# Reading substitutions in a minibinder against a NarL/FixJ response regulator

The target is a DNA-binding response regulator of the NarL/FixJ family, from Methylobacteriaceae.

Target sequence: MSASTILVADPDEETRLALVEAVQRIAPDAVVIEAADGGALDRLLAESKVDVLFIDVGLPQTNGADIARWRRTGNPQGLIVLVTDMLAPRWSSVATRLGAYDVILKPLRDAHIARVLEAARVIARRLDLLVVEPGRATRALIRKLLGQSHFTFNILEAAGGHEAVRVTERRGIDLAIIEMTLPDYPALEVACRINDRHPGARLLMTGPAMEEGMRRQLATFGASGFLRKPFRFFDVDKAVHESFGLWHPYLINALRREEALAEGSLAEGALAEAPAARRAG

Starting binder: MDYAKELKKLYSKVERYLSPENRKSFEKVIKYLEENPDTSISDFIAFLSKLYRKAFATSNSKGISEAEREEVENNIIDYWEASLEEDER

Co-folded model of the target and the binder:
Amino acid sequence: MSASTILVADPDEETRLALVEAVQRIAPDAVVIEAADGGALDRLLAESKVDVLFIDVGLPQTNGADIARWRRTGNPQGLIVLVTDMLAPRWSSVATRLGAYDVILKPLRDAHIARVLEAARVIARRLDLLVVEPGRATRALIRKLLGQSHFTFNILEAAGGHEAVRVTERRGIDLAIIEMTLPDYPALEVACRINDRHPGARLLMTGPAMEEGMRRQLATFGASGFLRKPFRFFDVDKAVHESFGLWHPYLINALRREEALAEGSLAEGALAEAPAARRAG
Amino acid sequence: MDYAKELKKLYSKVERYLSPENRKSFEKVIKYLEENPDTSISDFIAFLSKLYRKAFATSNSKGISEAEREEVENNIIDYWEASLEEDER
Repeated sequence: MSASTILVADPDEETRLALVEAVQRIAPDAVVIEAADGGALDRLLAESKVDVLFIDVGLPQTNGADIARWRRTGNPQGLIVLVTDMLAPRWSSVATRLGAYDVILKPLRDAHIARVLEAARVIARRLDLLVVEPGRATRALIRKLLGQSHFTFNILEAAGGHEAVRVTERRGIDLAIIEMTLPDYPALEVACRINDRHPGARLLMTGPAMEEGMRRQLATFGASGFLRKPFRFFDVDKAVHESFGLWHPYLINALRREEALAEGSLAEGALAEAPAARRAG
Repeated sequence: MDYAKELKKLYSKVERYLSPENRKSFEKVIKYLEENPDTSISDFIAFLSKLYRKAFATSNSKGISEAEREEVENNIIDYWEASLEEDER
């Protein structure tokens, strides 16, 4: 696999150098290129397949329209990360409108950078995803929601457990989304078969509610999580990220929660969920 | 849009919290915008972000309330969001 190309776009030389050095520590094989303004950024994006763009929100000679253009014409698997020293929660809304992957608060920490770079490596892969869901409309919804993701999925479908087992035996599986109530076969047995045949596969179970005994069973099988119906894009996207051990892309909410705890106030959980971004997603 | 007028409005609200150096920075940018009425929204956003970084983004910054700092940040975000409409160019 060729080395990842990371572009650092920031008008401040000291900040650019610090970020370049952090990327080099975390991913020593990566190619790091730099831009101090939008003109340089445009030229570099035209010349290179960029896997991750870290861009300061105050970069001269560029704006949201320029970034949206890059999203349409550039590397479809490339991640845009907005970098800011502003605390305003609205940056998650801006990131959503741009199709950016994340917003990160300065000063950047190696842990945050590493999580972005790890996500980029997973997202660069084409992932085989099995959806086991009897309802045709529900399968269509899941496919639609997955299409909004930064992840690239080869989606395999099964309407029941027996079909799911046949797919499991013939195809590679990186992730499975399995409805708990199947018409022909126990869903947990399907999960077990996938786990046995593809030990690296991640398992997400879905249903209207998780009963208490079911939680223990899911933990025993090593299921990555549970998607409670009805779910929205944010719920699916978060579950997929977590199943691969990734932080969900709106890391700014975690930083705000840490700040709220330091001030002795976590306003009844509201800040921890980033209401605008979560409700939009 | 008259970005010099917009920046003057912001400056009048926060001037009392600015160091002499930061006041000079605001005044310099205002003068530049007056002399360059064709300044793009991209460049205006960059000017605002630089002024914010110098004056308000430092940890332990004193004299300005959290609400006033957030107002400056939201003004920058407003222009950032407005720039998304520039896609027609």

Plausible as they may be, all structures and binding effects here are computed predictions, not measurements.

## D to E at position 43, Y to F at position 52, E to D at position 86

Is this mutant a stronger or weaker binder than its parent, the starting design? Much weaker, by prediction.

In the parent, binder D43 hydrogen-bonds to the backbone of target Q61, binder Y52 rests against target D85 and M86, and binder E86 has no steady partner. The substitutions are all conservative, yet the mutant cannot be placed reliably on the target, so the cause stays unknown.

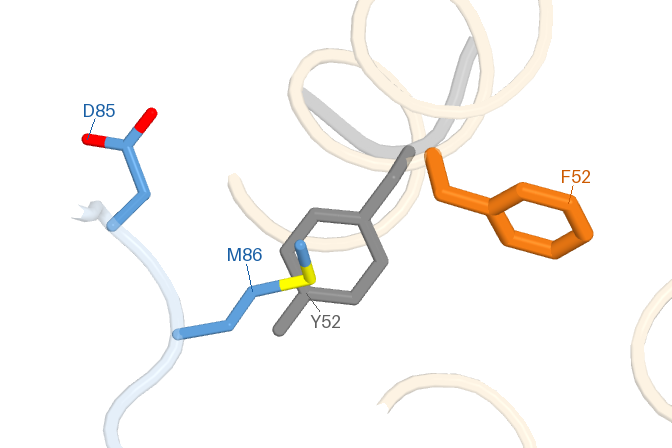
Y to F at position 52, with the old side chain gray, the new one orange, and target D85 and M86 blue. Here and below, any dashes link polar atoms that lie close in one sampled model; the text goes by what most predictions agree on, which may be fewer bonds.

## S to Q at position 42, E to D at position 81, E to V at position 86

True or false: this mutant would outperform the parent in binding the target? False, it is predicted to underperform.

The parent's S42 hydrogen-bonds to target N63, and its E81 forms a salt bridge with target R90. Glutamine may crowd the first site and aspartate may fall short at the second, but the mutant's placement is too uncertain to tell.

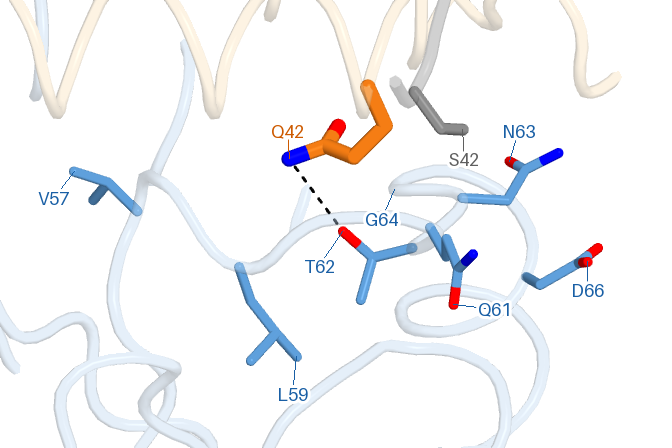
S to Q at position 42, near target Q61, T62 and N63.

## A to V at position 46, E to N at position 85

What is the net effect of these substitutions on binding? A large predicted loss.

Binder A46 sits against target P60, while binder E85 only grazes target R97. A branched valine may not fit beside the proline, though with paired substitutions and no dependable model of the complex, that is an inference.

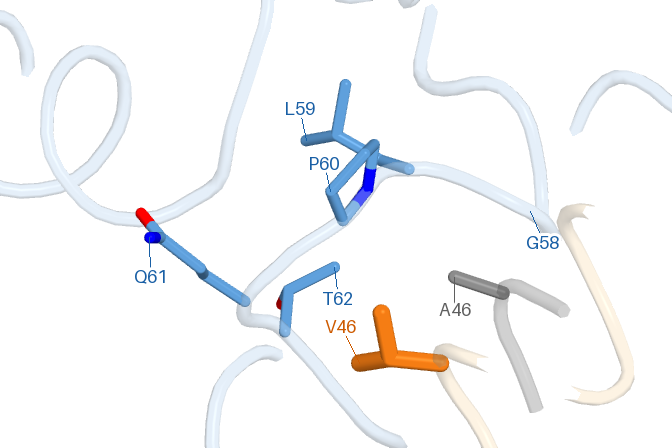
A to V at position 46, near target L59, P60 and Q61.

## N to F at position 74

N to F at position 74: keep or toss? Toss; predicted binding worsens sharply.

The parent's asparagine only brushes target A88 and R90, yet this substitution alone leaves the binder without a convincing placement. A lightly engaged polar position may still be unable to accept a bulky, hydrophobic ring.

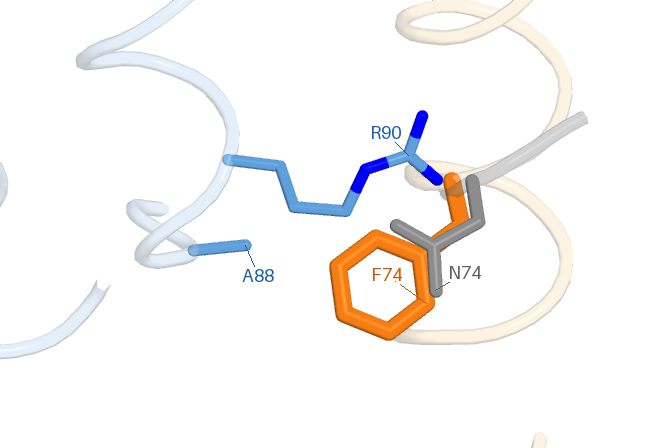
N to F at position 74, beside target A88 and R90.

## A to V at position 57

What is your verdict on A to V at position 57: a help, a hindrance, or neither? A large help to predicted binding, and this mutant becomes the parent.

Both alanine and valine lie against target D85, and valine's extra methyl groups may fill the space better. Meanwhile, binder R53 loses its salt bridge to target D56, so the contacts alone do not explain the gain.

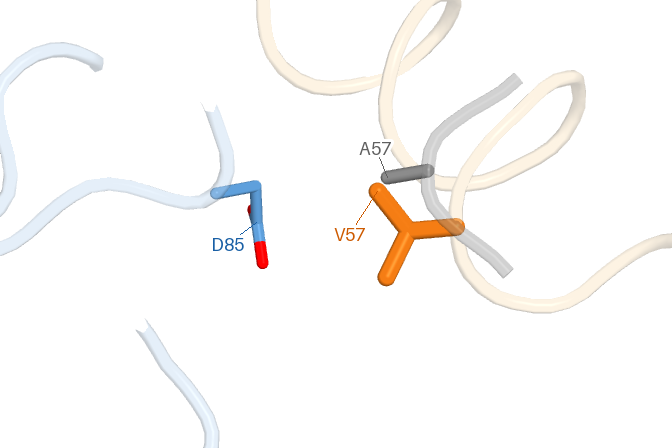
A to V at position 57, beside target D85.

## S to V at position 49, L to F at position 84

Is this mutant a stronger or weaker binder than the parent? Stronger, as modelled, and both substitutions carry forward.

Binder S49 scarcely reaches target G58 and M86, whereas valine settles against both and against target V57, a plausible hydrophobic match. Binder F84 keeps leucine's neighbors, target G64, R97 and L98, while offering a broader surface.

Elsewhere, binder R53 regains target D56, and binder E73 and I76 engage target W91, although some contacts lapse, including binder I76 with target M86. Neither substitution can take sole credit.

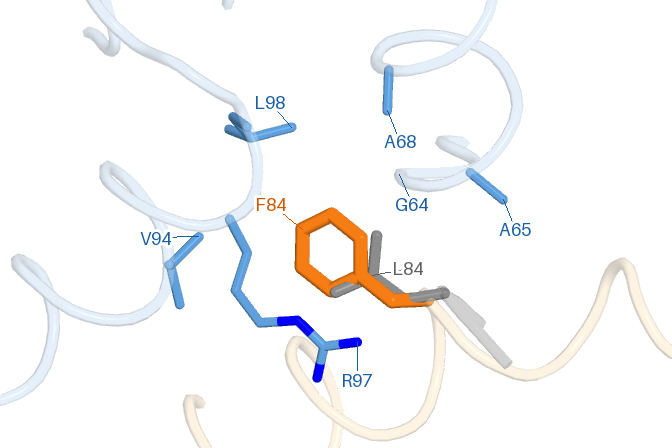
L to F at position 84, near target G64, R97 and L98.

## V to Y at position 49

True or false: V to Y at position 49 would improve on the parent's binding? False, the mutant is predicted to fall far short.

Tyrosine keeps valine's partners and adds hydrogen bonds to target D85, while binder R53 loses its bridge to target D56. That bridge also vanishes in the successful position 57 mutant, so its loss is not a sufficient explanation. The large ring may crowd the site despite its extra bonds.

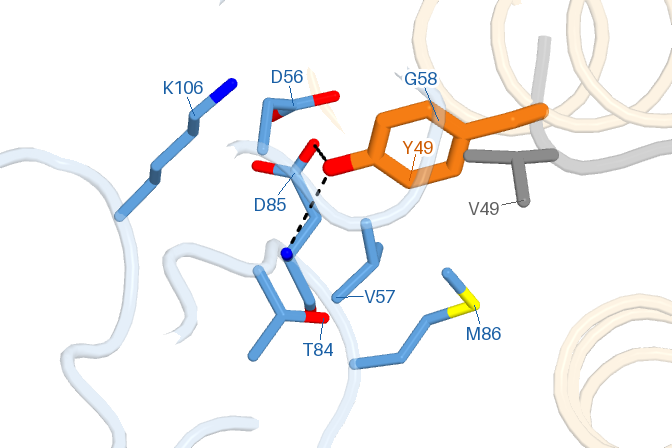
V to Y at position 49, near target D56, V57, D85 and M86.

## V to M at position 57, E to D at position 70, F to Y at position 84

What is the net effect on binding when the parent is altered this way? A large computed loss.

Binder M57 still meets target D85, but the shorter D70 nearly loses target A88. Binder Y84 trades target R97 for A68, perhaps to accommodate its hydroxyl. Hydrogen bonds from binder D43 to target Q61 and binder E73 to target W91 also disappear, and no single substitution can be blamed.

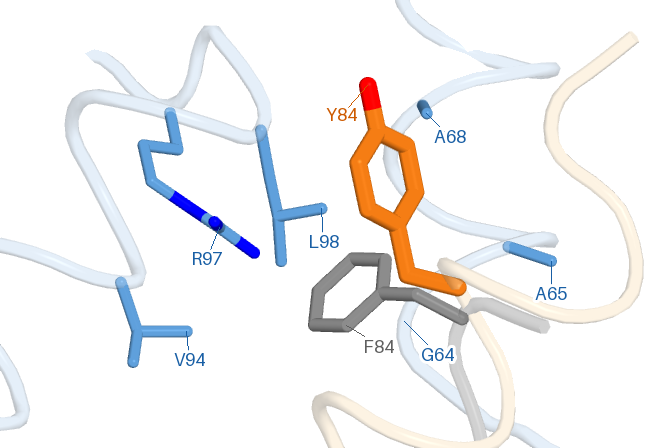
F to Y at position 84, near target G64, A68, R97 and L98.

## S to T at position 83, E to D at position 85, D to L at position 87

Keep or toss, binding-wise? Either. Predicted binding is about the same, and the parent stays.

Binder positions 85 and 87 give up salt bridges to target R97 and R69. However, binder T83 hydrogen-bonds to the target backbone at G64 and A65, and binder E86 takes over the bridge to R69. The gains and losses may cancel.

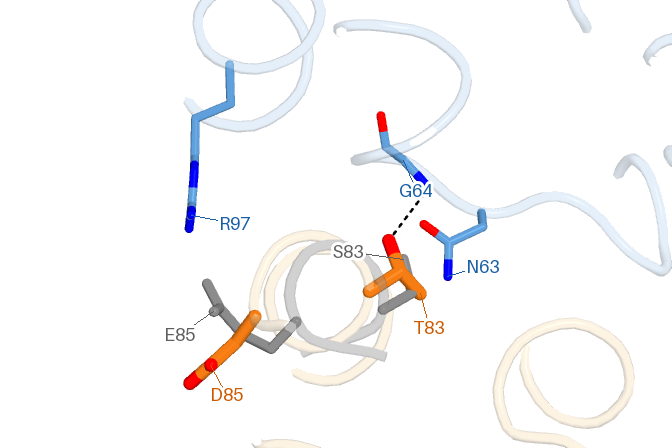
S to T at position 83 and E to D at position 85, with target N63, G64 and R97.

## R to K at position 53, I to V at position 77, E to A at position 81

Are these substitutions a help, a hindrance, or neither? A severe hindrance to modelled binding.

Binder K53 keeps arginine's charge but loses the salt bridges to target D56 and D85. Binder V77 no longer reaches target V94, and binder A81 gives up the bridge to target R90 and the hydrogen bond to target S93. Each smaller side chain sheds contacts, so all may contribute.

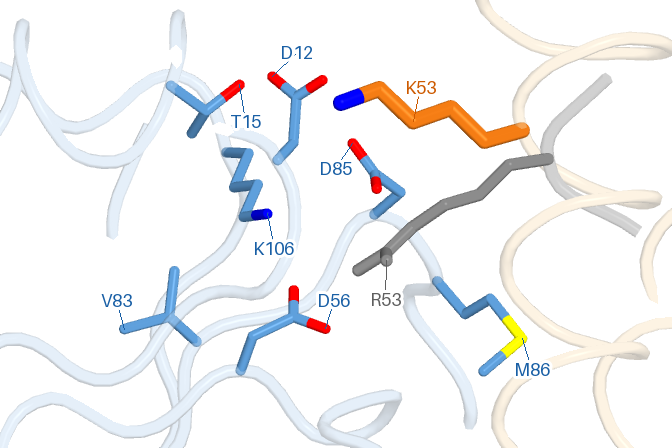
R to K at position 53, near target D56, D85 and K106.

## S to G at position 42, S to G at position 59, A to E at position 67

Does this mutant bind more strongly or more weakly than the parent? More strongly, by prediction, and it becomes the new parent.

Binder G42 drops serine's hydrogen bond to the backbone of target T62 and merely skims that loop. Binder positions 59 and 67 have no steady target contact before or after, while binder S83 gains a backbone hydrogen bond with target A65. Glycine may let the binder settle differently, but the contacts leave the gain largely unexplained.

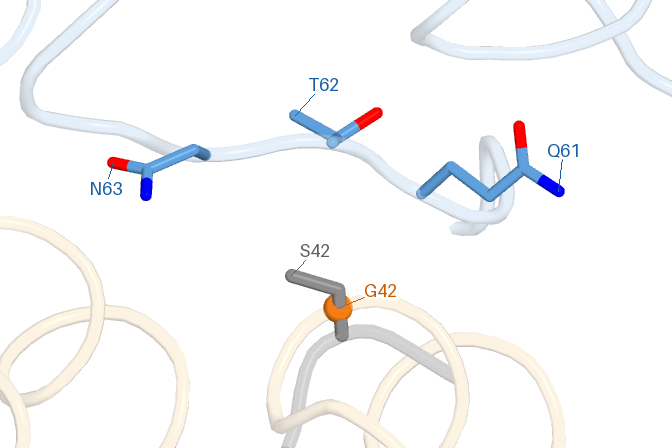
S to G at position 42, beside target Q61, T62 and N63.

## R to K at position 53, W to M at position 80

True or false: this mutant would outbind the parent? False, it is expected to do far worse.

This time binder K53 keeps the bridges to target D56 and D85, so suspicion falls on position 80. The parent's W80 hydrogen-bonds to the backbone of target V57 and nestles among target V57, T62, W91, V94 and L98. Methionine, lacking the broad ring and its NH donor, retains only W91 and V94.

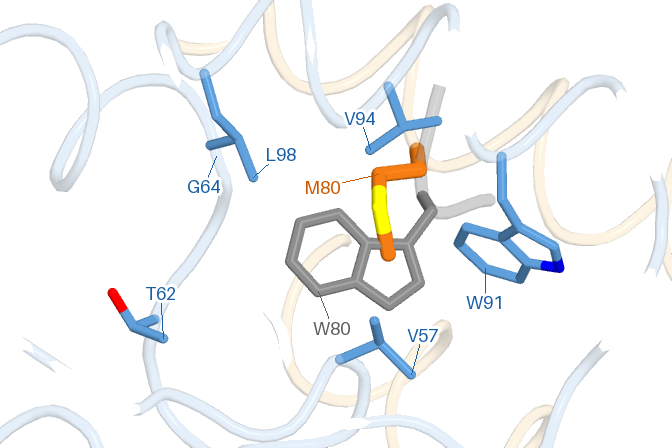
W to M at position 80, among target V57, W91, V94 and L98.

## N to D at position 74, W to A at position 80, E to F at position 85

What is the net effect on binding here? A heavy predicted loss.

No trustworthy bound arrangement emerges. The parent's N74 and E85 make only glancing contact, so removing its well-embedded tryptophan is the likeliest cause, although that substitution is not tested alone.

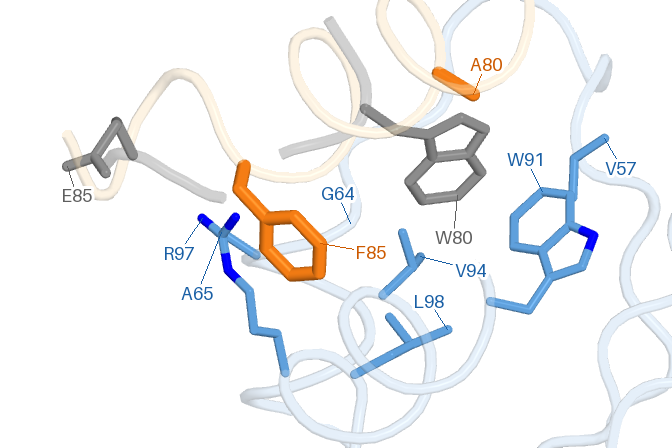
W to A at position 80 and E to F at position 85, with target V57, W91, V94 and R97.

## G to S at position 42, F to L at position 84

Keep or toss these returns to the starting residues? Toss; computed binding worsens.

Binder S42 recovers its hydrogen bond to target T62, but binder L84 does not reach target L98. Binder S83 loses its bonds to target G64 and A65, as does binder E73 to target W91. This supports glycine and phenylalanine together without separating their roles.

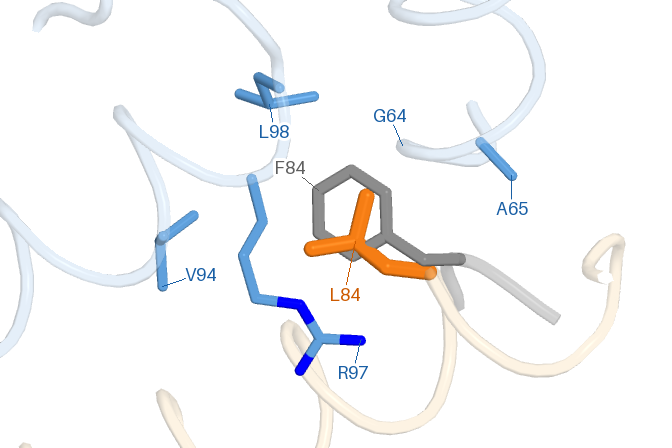
F to L at position 84, near target G64, R97 and L98.

## D to E at position 43, E to Y at position 81

What is your verdict on this pair: a help, a hindrance, or neither? A hindrance to predicted binding, so the parent stays.

Binder E43 touches target Q61 but loses aspartate's hydrogen bond to its backbone. Binder Y81 leans on target S93 and V94 without glutamate's bridge to target R90 or its hydrogen bonds to S93 and R97. Simple contact seems a poor replacement for these polar bonds.

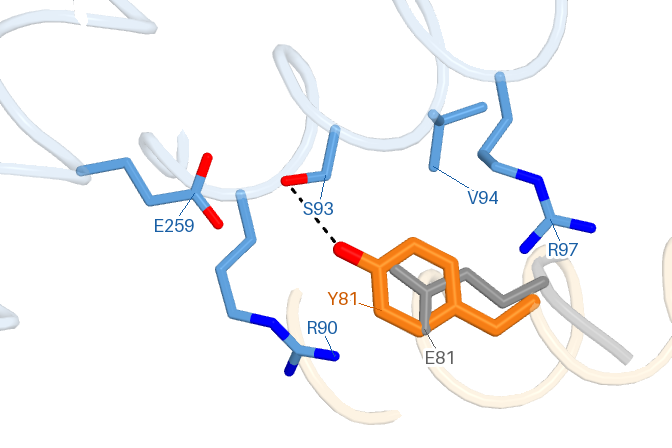
E to Y at position 81, near target R90, S93, V94 and R97.

## What this target wants from a binder

The best design is predicted to bind far better than the start. It carries S to G at positions 42 and 59, S to V at position 49, A to V at position 57, A to E at position 67 and L to F at position 84.

Final binder: MDYAKELKKLYSKVERYLSPENRKSFEKVIKYLEENPDTSIGDFIAFLVKLYRKAFVTGNSKGISEEEREEVENNIIDYWEASFEEDER

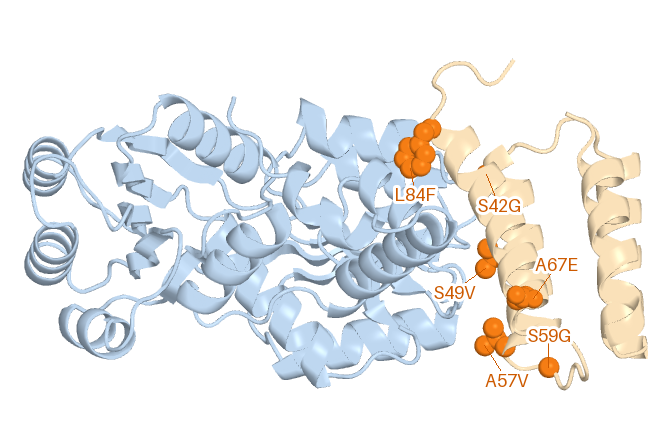
The final complex, with the target pale blue, the binder pale orange, and side chains that differ from the start as orange spheres.

On the binder's third helix, the predictions favor compact side chains: G42 and A46 by the target's P60 loop, V49 against target M86, and V57, the only gain shown in isolation, against target D85. Alongside them, binder R53 pairs with target D56 and D85, and binder D43 bonds to the target backbone.

On the fourth helix, they favor hydrophobic I76, I77, W80 and F84 along the target surface formed by W91, V94 and L98. Acidic residues border this patch, with binder E73 supplying hydrogen bonds and binder D78 and E81 pairing with target R90. Binder positions 83, 85 and 87 appear more forgiving.

The predictions argue most directly against tyrosine at binder position 49 and phenylalanine at position 74. Less directly, since these changes come in groups, they discourage shrinking W80, enlarging A46, or altering the reach or charge of D43, R53 and E81.